Fitting a minibinder to a Streptomyces oxidoreductase

A tryptophan sat on a strand at this site, with a short helix, a loop carrying adjacent prolines and a pair of arginines nearby. The target was a TIGR03618 family F420-dependent PPOX class oxidoreductase from an unclassified Streptomyces, and the binder was a 67-residue miniprotein that met it mainly with two helices. All structures and binding changes here were computed predictions, not measurements.

Target: MTTSTDTPVHLDDSLRALLDGKNFASVATLGPGGAPQNSVVWIKREGDSVLFSSVDRRQKVRNLRRDPRISLSVFDLANPYHSAEIRGVAEILPDEDKRLPRDLSHKYLGIDPPAERDDEVRVIARIVPQKVVSFLA

Starting binder: MPKRLSREEVRRRSREFLRRAVEKARAEGKTTDAEIARTLTIAIVGLAIQFADDFDSAEEFLRSLFA

In silico complex, binder last:
Amino acid sequence: MTTSTDTPVHLDDSLRALLDGKNFASVATLGPGGAPQNSVVWIKREGDSVLFSSVDRRQKVRNLRRDPRISLSVFDLANPYHSAEIRGVAEILPDEDKRLPRDLSHKYLGIDPPAERDDEVRVIARIVPQKVVSFLA
Amino acid sequence: MPKRLSREEVRRRSREFLRRAVEKARAEGKTTDAEIARTLTIAIVGLAIQFADDFDSAEEFLRSLFA
């Protein structure tokens, strides 16, 4: 265990603008045997962390509980040469009142999310960055 | 055991969300074809993320929304 996982990388203003925009992120997680899995998510930055919402039973959540390493890739839809990769670890946190899907739908569209099944269980994946690679603003 | 929504129910909830997204965009003054297309693109990505477990393919899902 290293202290670097407890000391988040600071996100500069250009990266913050990219993460705060209505851009789609791709996240990579590690399945059984180290097999990569990739999926698209909506993201919300909070401080120097990046959050995404997921239904608890999805493969990406199972992957992160087994191996918390994650890579996130995002580019600016208006200028795709402005892009970044964030490598880090994800914490899986409860979201019993489902605040994050609501926050995300309001960020991206300004409306509430679609109605879900009453028994849907959601979690927050909180990405704590360890390394950032950015390209052109 | 989690229940899958029926195809009809997924379609109904998805169309309602798309309608609300377009109404919100228009209330914000977004009226050009490009602005509405961007709104729909964002909303469709949100639907795909939310309902990934409730359809067998993205093509099937999209066709059901616009049939």

Each variant made several swaps in the incumbent, the best design so far, and was compared with it.

The first variant carried R13→Y, F17→Y, K24→Q and F51→Y. On the binder's first helix, R13 had hydrogen-bonded to the backbone of target A115, F17 had packed against target L109, I111, P113 and P114, and K24 against target G110 and I111. F51, on the second helix, had touched target P114. The predicted verdict was beneficial, and this became the incumbent. Y17 and Y51 kept the old packing and added hydrogen bonds to target S105 and the A115 backbone, respectively. Q24 packed as before, Y13 touched A115 without bonding, and binder K3 lost a backbone bond to target R117. The added hydroxyls plausibly helped, though no swap was isolated.

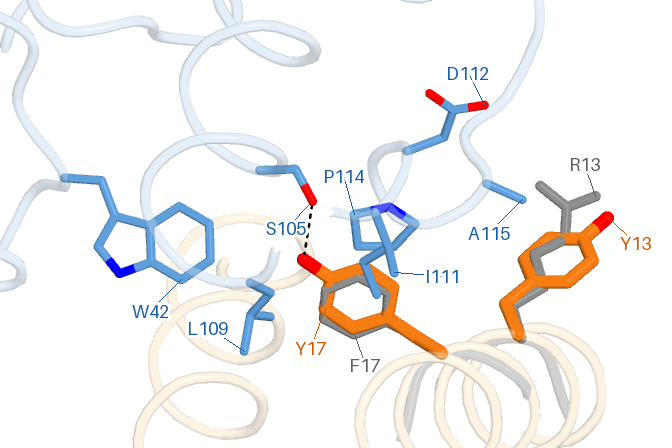
F17→Y and R13→Y near target S105, L109, P114 and A115, with old side chains gray, new ones orange and target residues blue. These views use one predicted model apiece and draw its polar contacts as dashes; the description keeps to bonds found in a majority of the models.

Next came I42→V, A43→L and A52→F on the second helix. I42 had rested on target F24, Y108 and L109, A43 on L109, and A52 had grazed target R58. The change was predicted to hurt binding badly. No reliable complex emerged, so there were no new contacts to read. Shrinking one side chain while enlarging its neighbor may have spoiled the fit around L109.

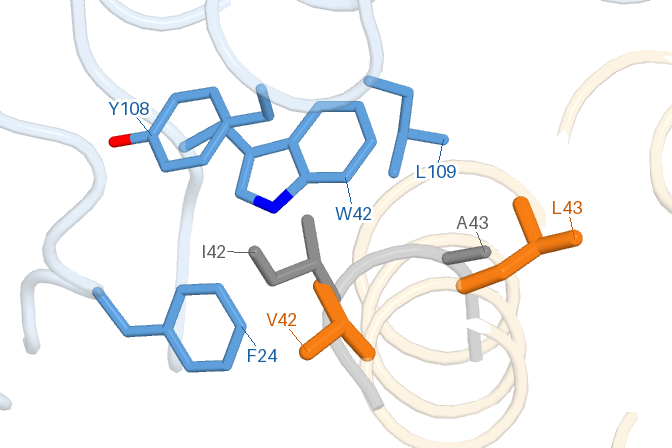
I42→V and A43→L beside target F24, Y108 and L109.

R4→Q, G46→L and Y51→W replaced residues that had, in turn, brushed target R117, brushed target W42 and bonded to the target A115 backbone. For this variant, predicted binding deteriorated sharply, and its placement was uncertain. Leucine may have needed room that glycine had left for W42, and tryptophan lacked the bonding hydroxyl.

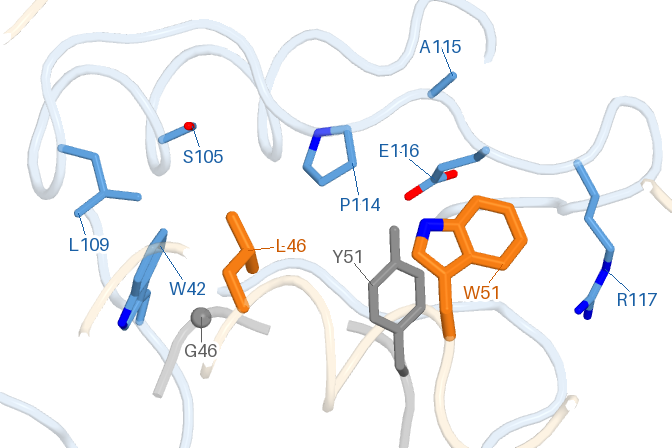
Y51→W and G46→L with target W42, P114 and A115.

Another variant combined P2→M, R20→I, Q24→M and Q50→E. P2 had no stable partner, R20 had bonded to the backbone of target D112 and P113, and Q24 had lain on target G110 and I111. Q50 had bonded to target R58 through its own backbone, and to the backbone of target P114 and A115. The swaps greatly weakened predicted binding and left the docking unresolved. Neither isoleucine nor glutamate offered a side-chain donor for backbone carbonyls, a possible cause.

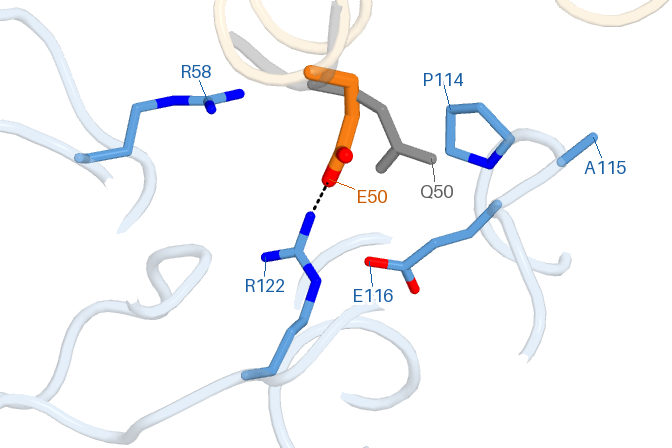
Q50→E among target R58, P114, A115 and R122.

Q24→Y, I49→W, Y51→M and D53→M came together. Besides the loop contacts of Q24 and Y51, they involved I49, which had packed on target V40, V41 and W42, and D53, which had formed salt bridges with target R57 and R58. With these aboard, affinity was expected to fall steeply. No convincing arrangement was found. Methionine could not pair with the arginines, and tryptophan may have crowded the strand.

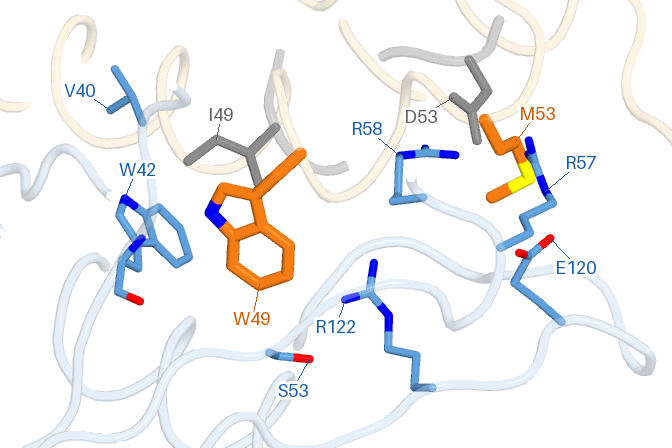
I49→W and D53→M near target V40, W42, R57 and R58.

L5→V, Y17→W, L47→G and Q50→T altered the binder's contact with target R117, through L5, and with target P114, through the others. The computed verdict was strongly detrimental, with no dependable binding mode. Glycine removed a packing side chain and tends to destabilize helices, while threonine was perhaps too short to stand in for glutamine.

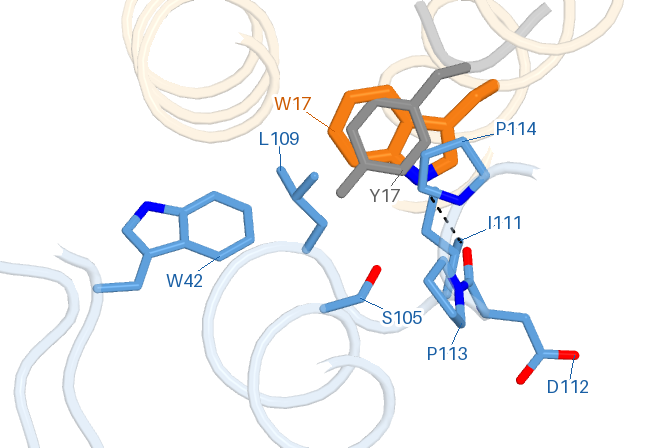
Y17→W beside target S105, L109, I111 and P114.

Q24→D, A43→V and I49→W changed residues that had touched target G110 and I111, L109, and the W42 strand, respectively. This change hurt modelled binding severely, and the binder could not be placed with confidence. Suspicion fell again on extra bulk at binder positions 43 and 49, although the new charge at 24 could also have mattered.

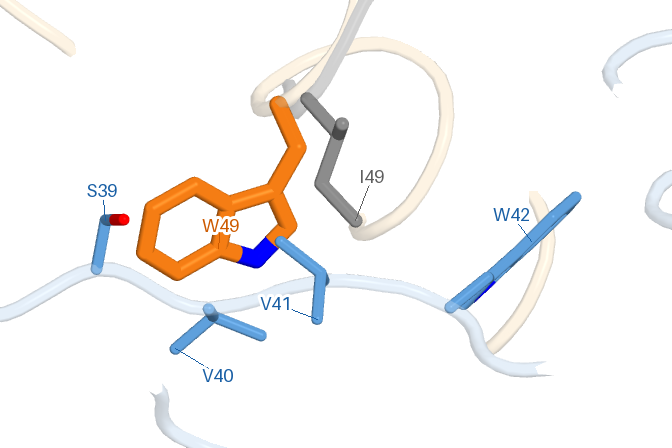
I49→W laid onto the earlier design's pose, next to target V40, V41 and W42.

In the A21→L, Q24→L and Q50→Y variant, A21 had sat against target L109, while both glutamines had met the loop that follows it. Binding probably deteriorated a great deal, by the prediction, which offered no trustworthy complex. Leucine at 21 and tyrosine at 50 may have been too large for their spaces.

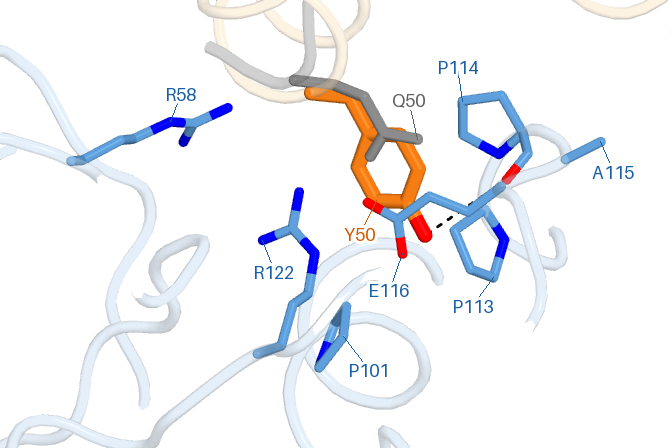
Q50→Y with target R58, P114, A115 and R122.

L5→K, R20→V, Q50→V and D53→E replaced the leucine on target R117, both residues bonded to the target's proline loop, and the aspartate paired with target R57 and R58. Together they weakened computed binding drastically, leaving the orientation in doubt. Valine side chains could not hydrogen-bond, and lysine would have brought positive charge toward R117, either of which might have contributed.

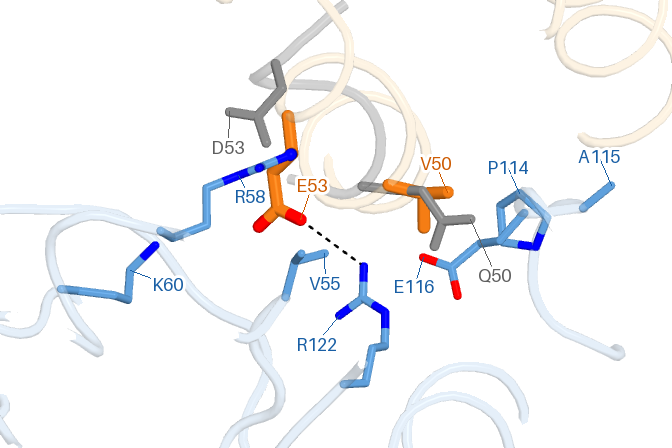
Q50→V and D53→E near target R58, P114 and R122.

Then came P2→E, Y17→Q and Y51→W. The proline had no lasting contact, whereas the tyrosines had flanked target P114 and bonded to target S105 and A115. A binder carrying these was expected to lose much of its affinity, and no clear interface formed. Aromatic rings pack well on prolines, so giving up the ring at 17 was a plausible cost.

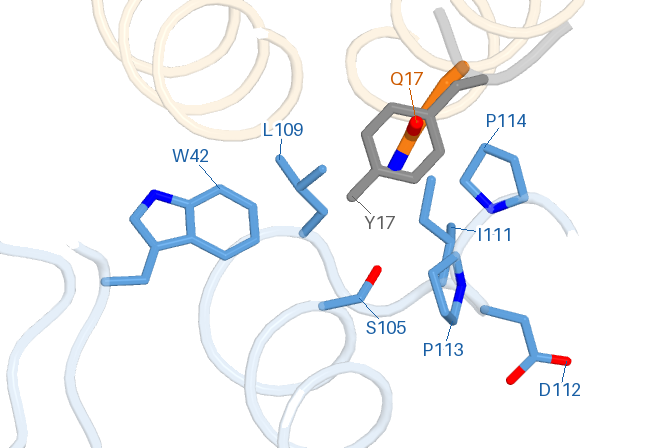
Y17→Q beside target S105, L109, P113 and P114.

K3→D, L5→Q, K30→R and A43→G followed. K3 had skimmed target R117, L5 had packed on it, K30 had sat near the similarly charged target K22, and A43 had touched target L109. The predicted verdict was heavily detrimental. D3 and Q5 made no stable contacts, R30 still faced K22, and G43 hardly reached L109, although binder R20 gained packing on target I111. The lost packing at 5 and 43 probably outweighed that gain.

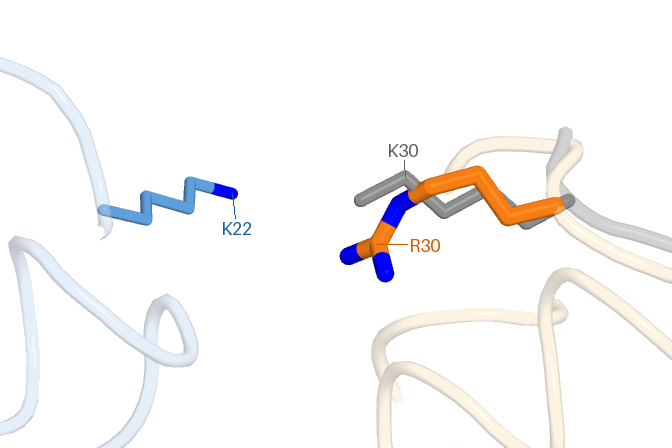
K30→R next to target K22.

P2→V, A43→E, G46→A and Q50→I changed the unengaged proline, the small residues facing target L109 and W42, and the glutamine bonded to the target loop. The change did great harm to predicted binding and gave no credible docking. Glutamate would have put charge against a leucine, and isoleucine lacked glutamine's amide, so the methyl added at 46 could not be judged alone.

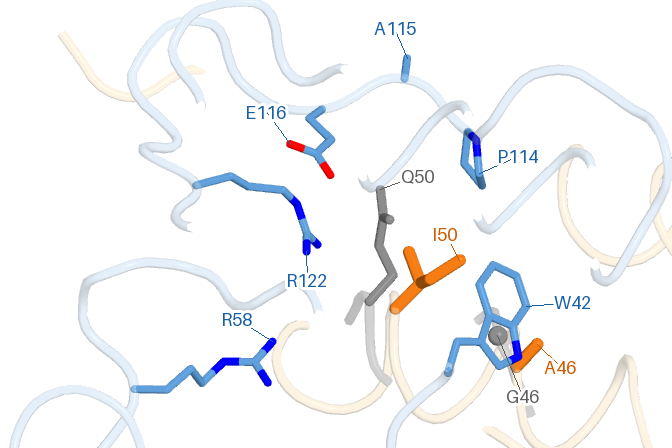
Q50→I and G46→A with target W42, R58 and P114.

M1→G, D54→H and A67→S involved the binder's two ends and a second-helix position, none in steady contact with the target. For this variant, predicted binding improved, and it became the incumbent. The new residues made no steady contacts either, so their contacts did not explain the gain.

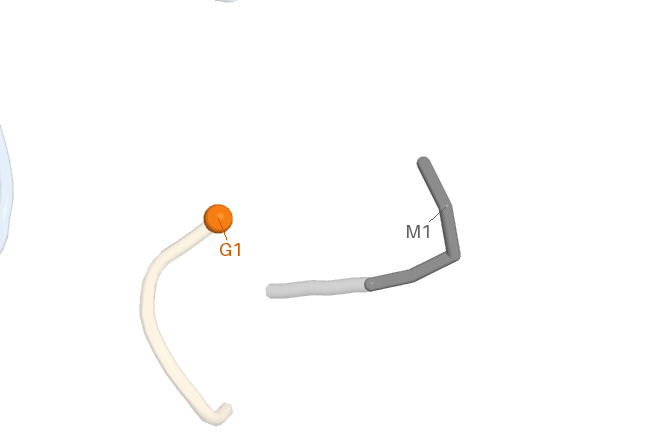
M1→G, with the old binder laid onto the new pose and no target residue close enough to draw.

K3→L, I42→L, A43→M and I49→Y were made in that design, where K3 had packed on and backbone-bonded to target R117. I42 had touched target Y108 and L109, A43 had touched L109, and I49 the W42 strand. The swaps weakened modelled binding dramatically, with no reliable placement. As before, larger side chains at 43 and 49 may have held the second helix off the surface.

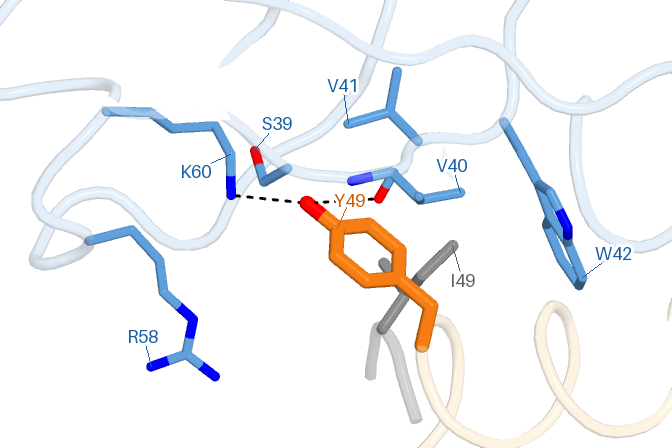
I49→Y against target V40, V41, W42 and R58.

Y17→F, R20→Q, A21→L and D53→E altered residues that had met target S105, the D112 backbone, L109 and the R57 and R58 pair, respectively. With this set, expected affinity fell a long way and the complex was ill defined. Phenylalanine lacked the hydroxyl for S105 but had been accommodated in the starting binder, so crowding by L21 or changed reach at 20 and 53 seemed likelier causes.

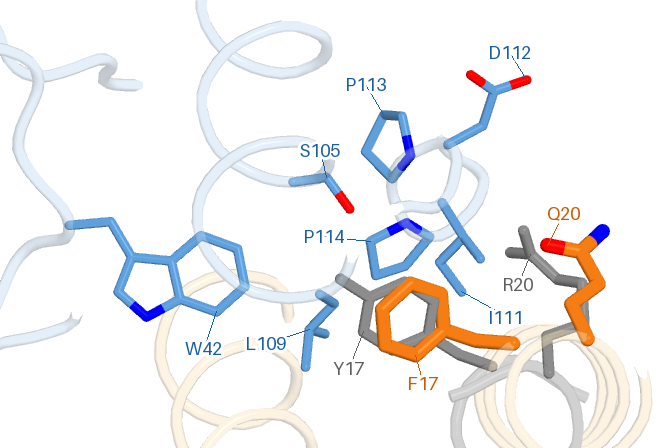
Y17→F and R20→Q near target S105, L109, D112 and P113.

K3→E, E16→D and Q50→N changed the lysine on target R117, a glutamate without a steady partner, and the glutamine that bonded to the target loop and, in this incumbent, to target R122. The predicted verdict was inconsequential, so the incumbent stayed. E3 kept the backbone bond but lost the packing, and D16 stayed unengaged. N50 lost the bonds to the loop backbone yet still touched P114 and bonded to R58 and R122. Those lost bonds were apparently dispensable here, perhaps because the shorter amide kept its other partners.

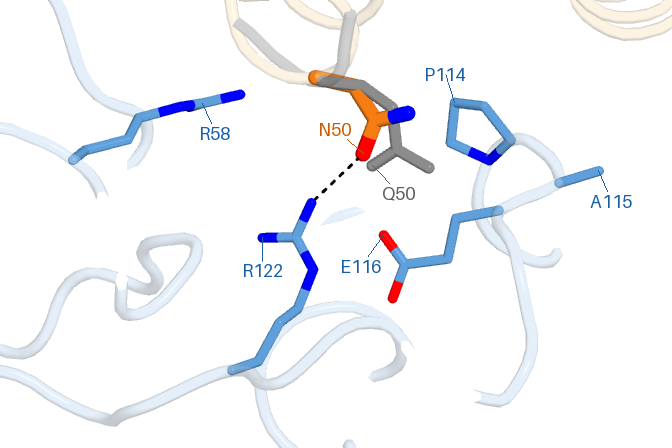
Q50→N among target R58, P114, A115 and R122.

The best design overall carried R13→Y, F17→Y, K24→Q and F51→Y, plus M1→G, D54→H and A67→S. It had a confidently modelled interface and was predicted to bind better than the start.

Final binder: GPKRLSREEVRRYSREYLRRAVEQARAEGKTTDAEIARTLTIAIVGLAIQYADHFDSAEEFLRSLFS

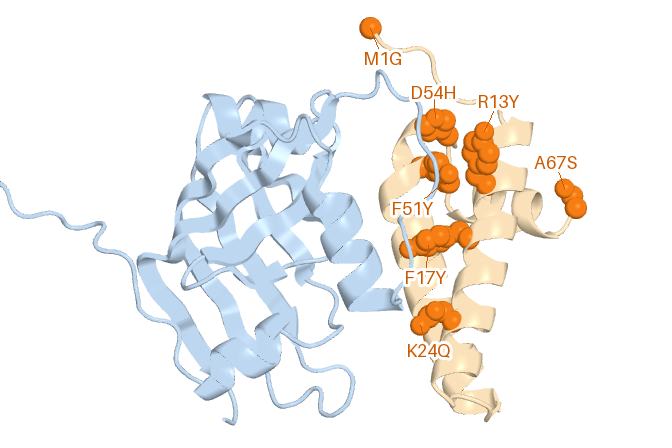
The final complex, with the target pale blue, the binder pale orange and side chains that differ from the start as orange spheres.

The predictions favored a binder that surrounded the target's proline loop with tyrosines at 13, 17 and 51 and leucine at 47, with the hydroxyls of Y17 and Y51 reaching target S105 and A115. They favored small A21 and A43 against target L109, glycine at 46 near target W42, and medium aliphatic side chains at 42, 45 and 49 on the patch formed by target F24, V40, V41, W42, Y108 and L109. The preferred polar residues were an amide at 50 for target R122, aspartate at 53 for target R57 and R58, and arginine at 20 for the target D112 backbone, while L5 packed on target R117.

What the predictions disfavored was extra bulk at binder positions 21, 43, 46 and 49, aromatics at 49 especially, and loss of the amide at 50 or the arginine at 20. Because swaps always came in groups, each of these preferences remained an inference.